# Designing an antibody against a Bacillaceae IDEAL domain protein

The target, an IDEAL domain-containing protein from Bacillaceae: MLHSYFAVVHPSTLEARYFKNTKVNKLTLHEGDHLHITDQGFYKNGEGWFILTYINEITHVYMSFADIDSYIEKKLLMNAADIEMKASLWQKQIDQALSERNREWFTFVSRKLASLKLANW

The starting antibody Fv (H: and L: mark its heavy and light chain residues, numbered sequentially along each chain; unprefixed residues are the target's): VH: EVQLVESGGGLIQPGGSLRLSCSASEFTVSKHVMTWVRQAPGKGLEWVSIIRGGLKLYYADSVKGRFSISRDDSRNTLYLQMNSLRAEDTAVYYCARLPRPPPSRGEPPIEGIWGQGTMVTVSS VL: QSALTQPPSASGSPGQSVTISCTGTRSDDDDDLYVSWYQQHPGKAPKLIISETDTRQSGVPARFSGSKSGNRASLTVSGLQTEDEADYYCSSWDEPRRKLVFGTGTKVTVL

This is the structural model for those sequences.
């Protein structure tokens, strides 16, 4: 995988495996965390691929590719371009919800947009 | 040359406000992790505030609620708004770009850069 | 837990080696401690010399080296020279607490 930029868009936490000091550990990812997935990695026999990943531009770990790939497939991680597109779509939905006086839809869309704004790069 | 230049320091009375500026040359502030760090006379380095991509802002406990970090992308400038200043805020204030490891094999790391500092004195 | 502890001073004669420790408050088998090292001469701004524990910045002599083991990082200055007399600070980002931490500082004296 070439350099890829994702954010956690899941409203609760995600657990991810990472490799450090000859063993596999677990860390917690929170909504709005930014991941920069690089092209540097290694294979650990019995555990799979681990990819150098920056968390929030500062912290870096070798994170399990299997976990990253699973969360991308489940749409719990979303790339920067998709975040911008979805934020624009949700902004338009806010105007429609106000026009239709739909309080439940407004609350739902506002929460979705707030989550995407936390994830904005 | 890649450079940071602070300005806006000076003498201010307790309770006053001051805004520090940090102008960047030859790199884009919004693409990096930027921080303010201060150093009281004869003392060590003390972290003040950090701004990351996506406008994620964090503050040291000692300044939370009184200081506000921001940036103006059109001017490529970082700011520190300091309100309710106290004598213990007296220090040289530095802005800095934090270093990062290289994202790709064979690329150089993103190097940290510090400005020269601007002096803030809070005194009656 | 926000503290990075350094010895307050260290000294050596020209040509000798000096090692400065930087110790985090966590002592378990967690080695997430990645540090930067800064050199500060009197009246000057800090200068980054080592990032990511062991990566020298451009223009920094090879006699400066960094390493880590567990919650302890070390800066070693070999072949000590008079211009190495300065204050040295380690620094690390604490991601769980969202805090940038600086060490207590070490004054290096060249005898």
């Amino acid at each position: 995988m070439l350099h890829s930029y994702f954010a956690v868009v899941h409203p609760s936490t995600l657990e991810a495996r990472y490799f450090k000091n000859t063993k596999v550990n677990k860390l917690t990812l929170h909504e709005g965390d930014h991941l920069h997935i690089t092209d540097q990695g290694f294979y650990k026999n019995g555990e799979g691929w681990f990819i150098l990943t920056y968390i929030n531009e500062i912290t870096h770990v070798y994170m399990s590719f299997a976990d990253i790939d699973s969360y991308i497939e489940k749409k719990l991680l979303m790339n920067a371009a998709d975040i911008e597109m979805k934020a624009s779509l949700w902004q338009k939905q806010i105007d429609q919800a106000l026009s239709e006086r739909n309080r439940e839809w407004f609350t739902f869309v506002s929460r979705k947009l707030a989550s995407l704004k936390l994830a904005n790069w | 040359e890649v450079q940071l230049v602070e300005s806006g320091g000076g003498l201010i009375q307790p309770g006053g406000s001051l805004r520090l500026s940090c102008s960047a040359s030859e790199f884009t502030v919004s693409k990096h992790v930027m921080t303010w760090v201060r150093q009281a006379p004869g003392k060590g380095l003390e972290w003040v505030s950090i701004i990351r991509g996506g406008l994620k802002l964090y503050y040291a406990d000692s300044v939370k609620g009184r200081f506000s970090i921001s940036r103006d992308d059109s001017r490529n400038t970082l700011y520190l708004q300091m309100n309710s200043l106290r004598a213990e805020d007296t220090a040289v204030y530095y802005c800095a770009r934090l270093p990062r490891p290289p994202p790709s094999r064979g690329e150089p790391p993103i190097e940290g850069i510090w400005g020269q500092g601007t002096m803030v004195t809070v005194s009656s | 837990q926000s503290a990075l502890t350094q010895p307050p001073s260290a000294s050596g004669s020209p040509g000798q080696s000096v090692t400065i420790s930087c110790t985090g408050t966590r002592s378990d088998d967690d080695d997430d401690l990645y540090v930067s090292w800064y050199q500060q001469h009197p009246g000057k701004a800090p200068k980054l010399i080592i990032s990511e524990t062991d990566t020298r910045q451009s223009g920094v002599p090879a006699r400066f080296s960094g390493s880590k083991s567990g919650n302890r990082a070390s800066l070693t200055v070999s072949g000590l020279q008079t211009e190495d007399e300065a204050d040295y600070y380690c620094s690390s980002w604490d991601e769980p607490r969202r805090k940038l931490v600086f060490g207590t500082g070490t004054k290096v004296t060249v005898l």

Every structure and outcome here comes from computational prediction, and none has been measured.

Round 1. The first substitutions are H:R100→L in CDR-H3 and L:D31→Y in CDR-L1. H:R100 only grazes H36, Y54 and E57, while L:D31 rests against K20 and N21 and makes a backbone hydrogen bond to K20. Should we expect this variant to bind less well than the starting design? Prediction: yes, weaker binding is expected. The variant finds no reliable pose, so its contacts cannot explain the loss or assign it to either substitution. Both are dropped.

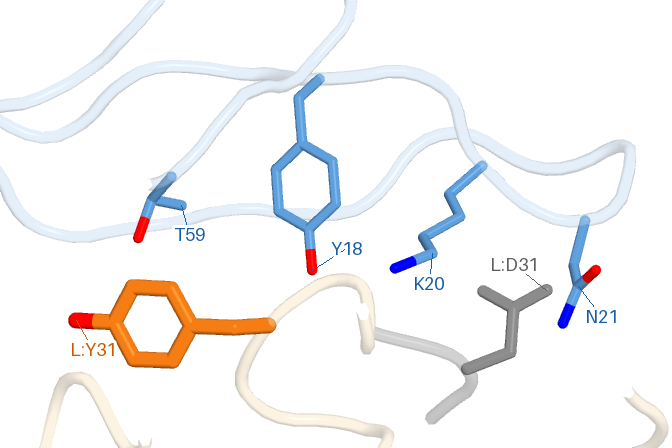
L:D31→Y near Y18, K20, N21 and T59, overlaid on the earlier pose, with the old side chain gray, the new one orange and target residues blue. Only one of the repeated predictions is pictured each time, with dashes for its possible hydrogen bonds; some don't hold up in repeat predictions, and the text doesn't count them.

Round 2. Next come H:G53→D in CDR-H2 and H:S104→K in CDR-H3. The glycine's backbone hydrogen-bonds to E57, and the serine bonds to the target's histidine H3. Is the variant a stronger binder than the starting design, or a weaker one? Prediction: a weaker one. Again the model cannot place the antibody with confidence. An aspartate beside the acidic E57 is a plausible culprit, but the lysine could also contribute. The starting design stays.

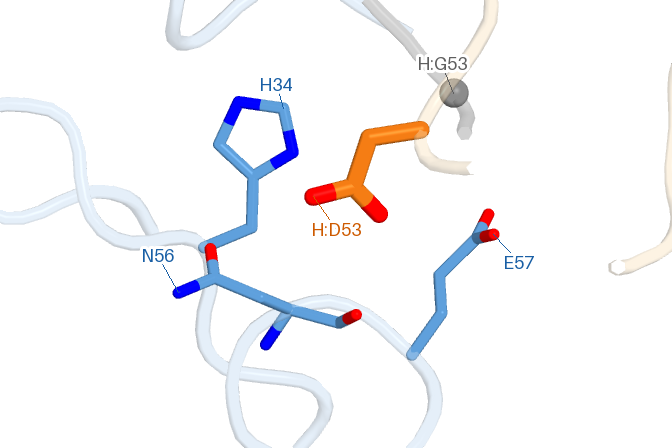
H:G53→D, shown with H34, N56 and E57.

Round 3. Two aromatic side chains enter through H:G54→H and L:D32→W. H:G54, in CDR-H2, brushes N120 and W121, and L:D32, in CDR-L1, lies against K20. True or false: these substitutions favor binding? Prediction: true. H:H54 now leans on W121, while L:W32 has no consistent partner in this model. Its neighbor L:L33 meets Y18 and makes a backbone hydrogen bond to K20 as L:D31 loses its own. The gain may come from the new ring contact, the resettled light chain loop, or both. The pair is kept, making this the best design so far.

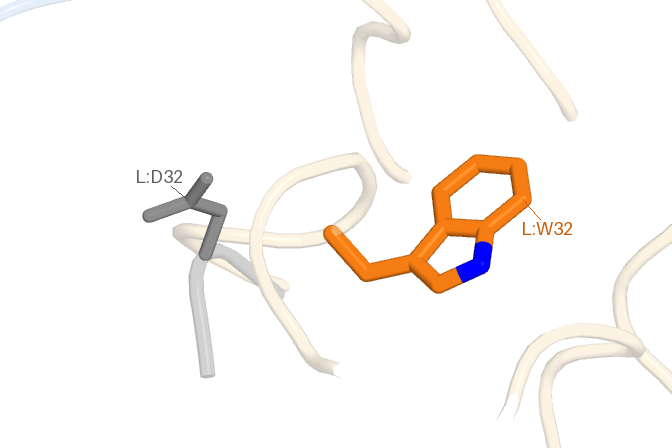
L:D32→W, with the old binder overlaid on the new pose and no target residue near enough to draw.

Round 4. This round pairs H:K56→Q with H:P102→Y. The CDR-H2 lysine touches H34 and hydrogen-bonds to the backbone of L118, while the CDR-H3 proline's backbone bonds to Q40 and Y54. Would this count as affinity maturation? Prediction: yes, modelled affinity rises by a large margin. The antibody shifts, H:Q56 hydrogen-bonds to N56 and the G32 backbone, and H:Y102 lies against Y54. A neutral amide suits those polar partners, and tyrosine offers Y54 a broad aromatic face, though this round cannot divide the credit. Both are carried forward.

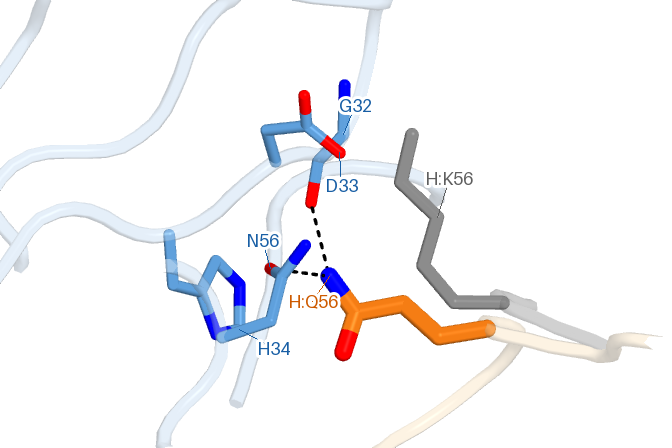
H:K56→Q beside G32, D33, H34 and N56, with the old binder overlaid on the new pose.

Round 5. H:R52→T shortens a CDR-H2 residue that forms a salt bridge with E57 and hydrogen-bonds to H34 and the N56 backbone. Would it help or hurt the interaction? Prediction: it helps. Threonine gives up those bonds and simply sits against I58. However, H:G53 regains its backbone bond to E57, and H:H54 settles against H34 and E57. The long arginine probably occupied space that the rest of the loop can use better. This variant becomes the best design so far.

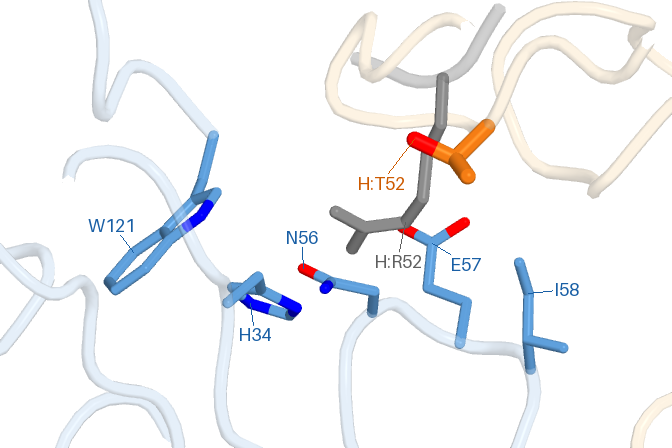
H:R52→T among H34, N56, E57, I58 and W121.

Round 6. H:G53→N adds a neutral side chain to the glycine whose backbone bonds to E57. Would one anticipate weaker binding than with the best design so far? Prediction: no, comparable binding is anticipated. The asparagine only skims E57, and H:T52 loses touch with I58, while H:Q56 gains a hydrogen bond to D33. There seems to be room for a small amide here, but no benefit, so glycine stays.

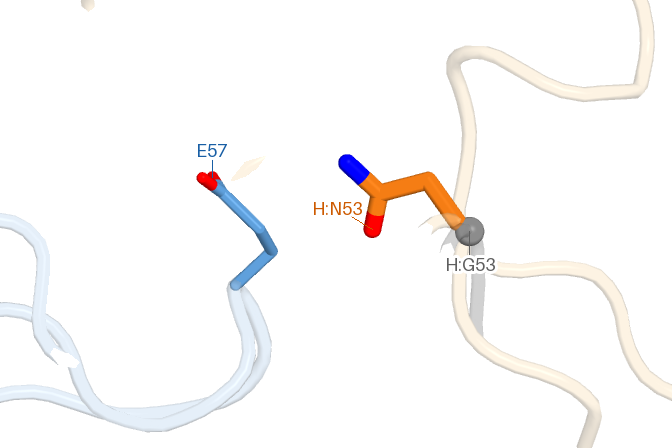
H:G53→N next to E57.

Round 7. H:Q56→K restores the original lysine in place of the glutamine that bonds to N56 and the G32 backbone. Does that make a stronger binder or a weaker one? Prediction: neither, the two are expected to bind about equally. Lysine also bonds to the G32 backbone, reaches that of L118, and contacts H34 and N56. Either long polar side chain seems to serve. This points to H:Y102 as the likelier source of the gain in round 4, although position H:52 has changed since then. Glutamine is retained.

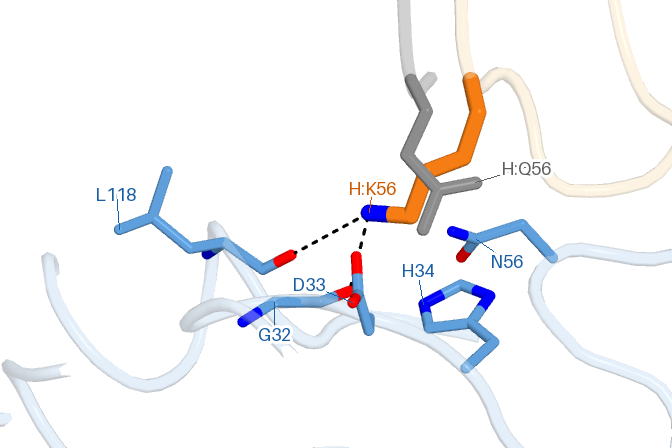
H:Q56→K with G32, D33, H34, N56 and L118.

Round 8. H:G53→D now appears alone, again replacing the glycine that bonds to E57 through its backbone. True or false: this favors binding relative to the best design so far? Prediction: false, it disfavors binding. The aspartate puts its negative charge close to E57, the pose moves, and H:V33 loses both E57 and I58. Since the similarly sized asparagine is tolerated, charge repulsion is a better explanation than bulk. The substitution is discarded.

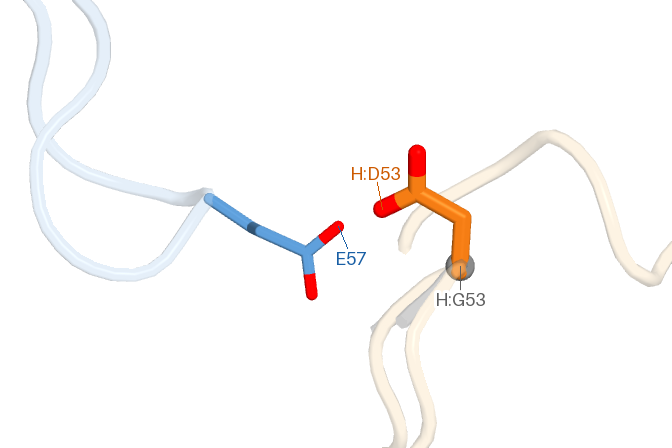
H:G53→D beside E57, with the old binder overlaid on the new pose.

Round 9. H:Y102→F removes the hydroxyl from the ring that lies against H36 and Y54, and L:R98→F replaces the CDR-L3 arginine that forms a salt bridge with D33. Does the pair mature affinity? Prediction: no, computed affinity falls sharply. H:F102 now contacts the target's L52 and makes a backbone bond to Y54, while L:F98 rests on H30. Losing the charge partner of D33 could be costly, and so could repositioning the CDR-H3 ring. Neither substitution is tested alone, and neither is kept.

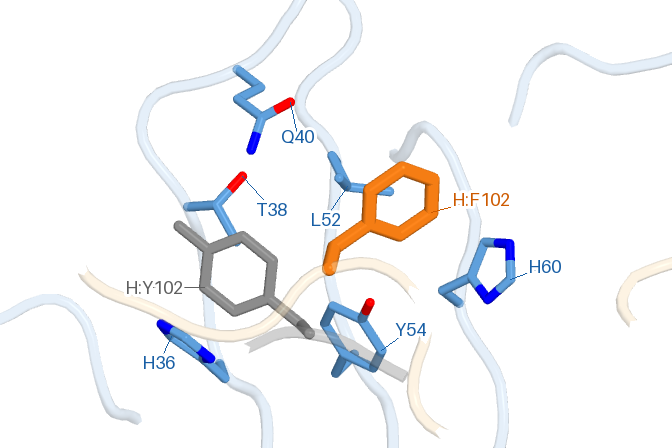
H:Y102→F with H36, T38, Q40, L52, Y54 and H60.

Round 10. H:V33→N puts a polar group in CDR-H1, where valine nestles against E57 and I58. Will it help or hurt? Prediction: neither, really. Asparagine hydrogen-bonds to the backbones of N56 and E57, and H:R100 gains a salt bridge with E57. Meanwhile, H:T52, H:G53 and H:H54 each lose a contact with E57 or I58. The new bonds apparently just offset the old fit, and valine remains.

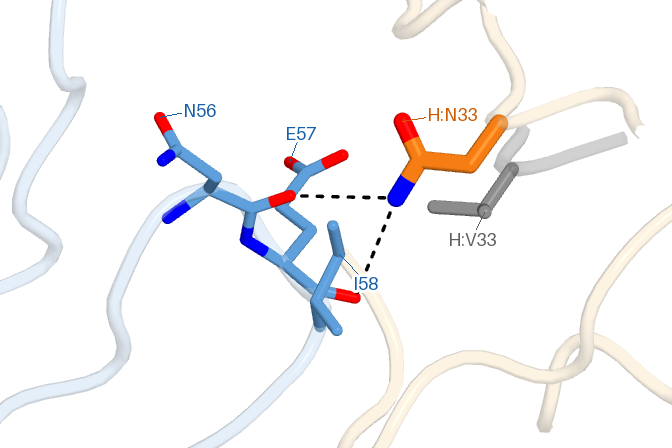
H:V33→N facing N56, E57 and I58.

Round 11. L:E95→R reverses the charge of a CDR-L3 residue that touches T59. Should we expect poorer binding than with the best design so far? Prediction: no, about the same is expected. Arginine forms a salt bridge with D33, bonds to the T28 backbone, and lies along I55 and T59. But the pose shifts, and H:Q56 and H:Y58 each lose a hydrogen bond. Gains on the light chain may be cancelled by losses on the heavy chain, and the substitution is not adopted.

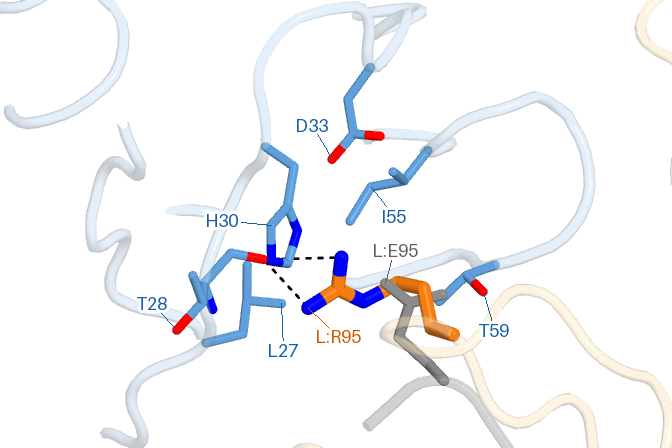
L:E95→R amid L27, T28, H30, D33, I55 and T59.

Round 12. Here H:H54→K is combined with L:W32→D. The histidine contacts H34 and W121 and hydrogen-bonds to E57. The tryptophan has by now settled among Y18, L27, I55, T59 and V61. Is the result a stronger binder or a weaker one? Prediction: a weaker one. H:K54 still reaches H34 and W121 and makes a backbone bond to E57, but in the shifted pose L:D32 meets only K20 and N21. Vacating a largely hydrophobic patch is the likelier cost, though the pairing leaves this unproven. Both are dropped.

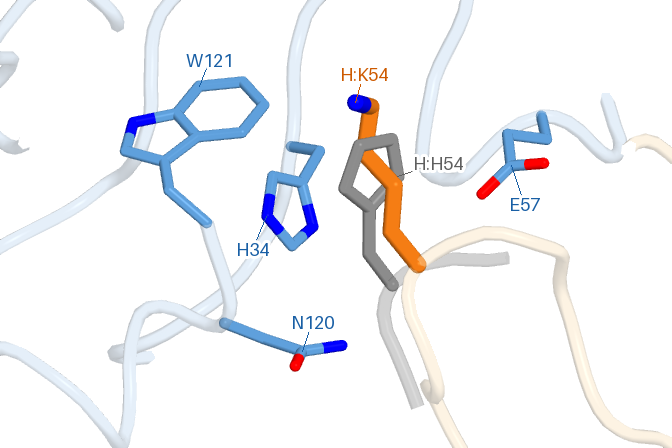
H:H54→K with H34, E57, N120 and W121.

Round 13. L:E95→H offers another replacement for the glutamate beside T59. True or false: histidine favors binding? Prediction: false, binding is essentially unaffected. Like arginine, it bonds to the T28 backbone and comes with a shift in pose. With acidic, basic and mostly neutral residues faring alike, this position does not appear to be decisive. Glutamate stays.

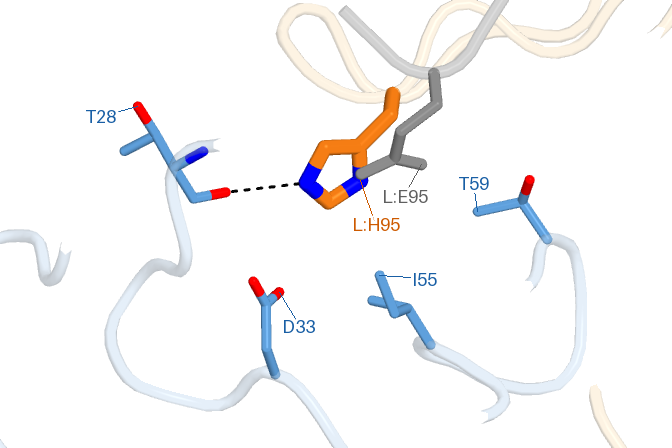
L:E95→H near T28, D33, I55 and T59.

Round 14. L:Y34→N trims a CDR-L1 tyrosine that lies against H60 and hydrogen-bonds to K20 and the H60 backbone. Is this an affinity-maturing change? Prediction: no, modelled affinity stays flat. The shorter asparagine hardly reaches H60, but L:W93 and L:E95 gain hydrogen bonds to T59. Those may compensate, or the tyrosine may contribute less than its contacts suggest. The best design so far is unchanged.

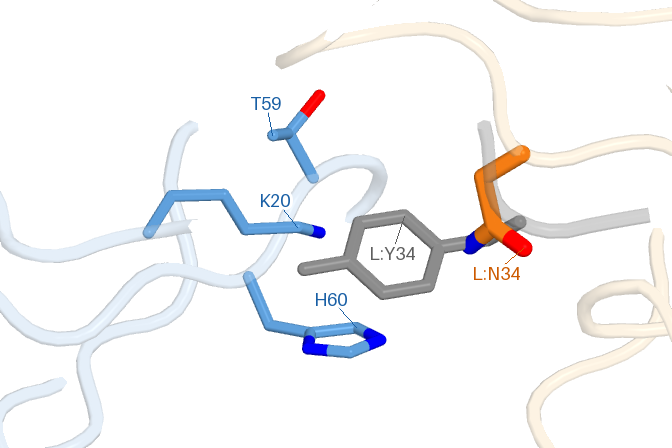
L:Y34→N with K20, T59 and H60.

Round 15. H:I50→P alters a residue at the base of CDR-H2 that makes only glancing contact with I58. Would it help or hurt the interaction? Prediction: it hurts. Proline makes no lasting contact, and the pose shifts: H:T52 loses I58, and H:V33 and H:G53 lose E57. Because proline restricts the backbone and lacks an amide hydrogen, it may distort the support for this loop. Isoleucine is kept.

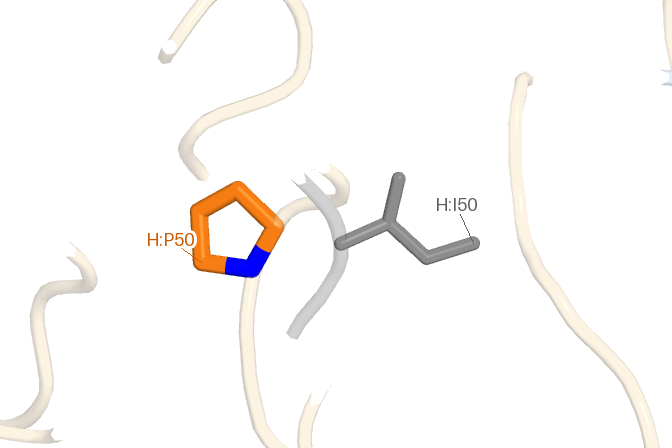
H:I50→P, with the old binder overlaid on the new pose and no target residue within drawing range.

Round 16. H:H54→G removes the ring that contacts H34, E57 and W121, while L:D30→N neutralizes a CDR-L1 residue with no regular target partner. Would one anticipate weaker binding? Prediction: no, similar binding is anticipated. H:G54 holds E57 through its backbone, and L:N30 hydrogen-bonds to Y18. Unless that new bond masks a loss, the histidine is dispensable, which would fit L:W32 being the more important residue in rounds 3 and 12. Neither substitution is carried forward.

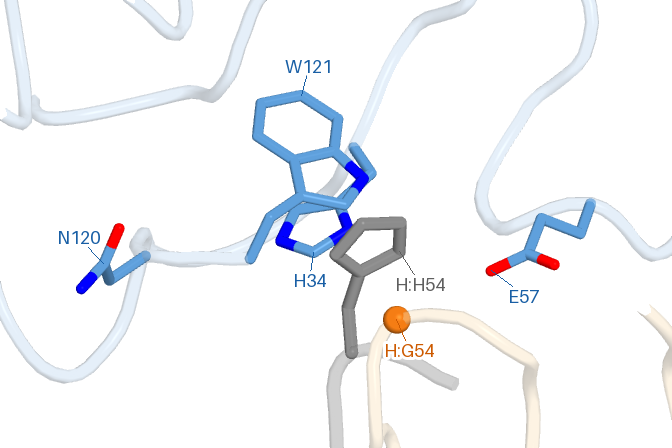
H:H54→G alongside H34, E57, N120 and W121.

Round 17. H:T52→I replaces the threonine touching I58 with a larger, nonpolar side chain. Is this a stronger binder than the best design so far, or a weaker one? Prediction: neither, it is expected to bind equivalently. The pose adjusts so that isoleucine meets N56 and W121 and H:L98 picks up I58, while H:V33 loses its contacts. Threonine's hydroxyl therefore seems unnecessary, and being shorter than arginine and uncharged may be what counts. Threonine stays.

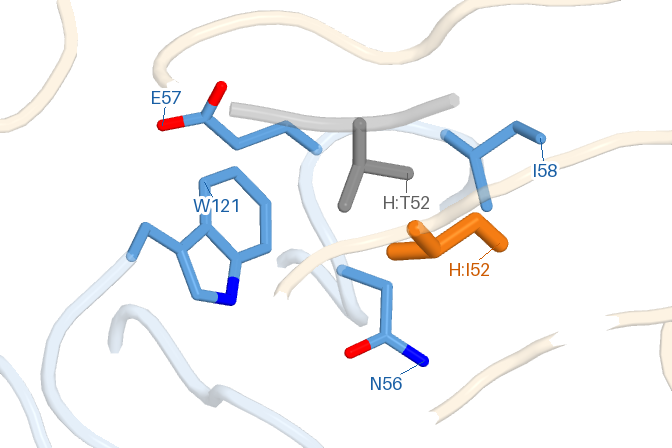
H:T52→I with N56, E57, I58 and W121.

The best design overall is the one from round 5, which is predicted to bind far better than the start and has a confidently modelled interface. It carries H:R52→T, H:G54→H, H:K56→Q, H:P102→Y and L:D32→W.

Its sequence: VH: EVQLVESGGGLIQPGGSLRLSCSASEFTVSKHVMTWVRQAPGKGLEWVSIITGHLQLYYADSVKGRFSISRDDSRNTLYLQMNSLRAEDTAVYYCARLPRPYPSRGEPPIEGIWGQGTMVTVSS VL: QSALTQPPSASGSPGQSVTISCTGTRSDDDDWLYVSWYQQHPGKAPKLIISETDTRQSGVPARFSGSKSGNRASLTVSGLQTEDEADYYCSSWDEPRRKLVFGTGTKVTVL

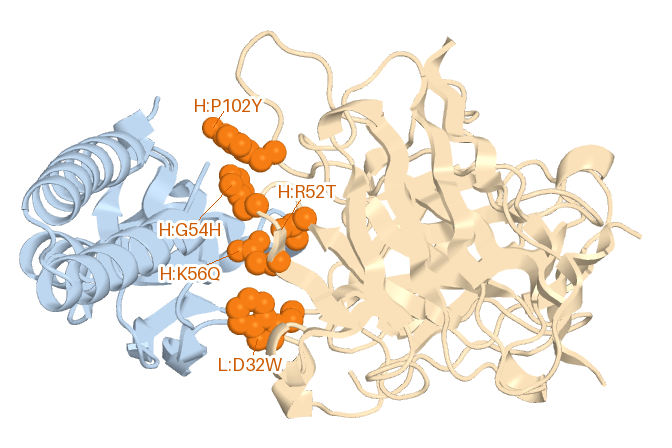
The whole final complex, with the target pale blue, the binder pale orange and side chains that differ from the start as orange spheres.

What does this target want from a binder? The predictions center on its stretch from Y54 to V61 and favor an aromatic side chain on each flank: H:Y102 against H36 and Y54, and L:W32 on the patch formed by Y18, L27, I55, T59 and V61. They also support keeping L:R98 opposite D33. The evidence for all three comes from paired substitutions, so their individual contributions remain uncertain.

Around N56, E57 and I58, the predictions favor a compact, uncharged residue at H:52, glycine or asparagine at H:53, and a long polar side chain such as glutamine or lysine at H:56. Positions H:33, L:34 and L:95 tolerate the replacements tried, and H:54 may be flexible too.

They argue against a negative charge at H:53, arginine at H:52 and proline at H:50. An added salt bridge or hydrogen bond is not enough by itself to improve predicted binding here, so judge each substitution by how the neighboring residues fit afterward.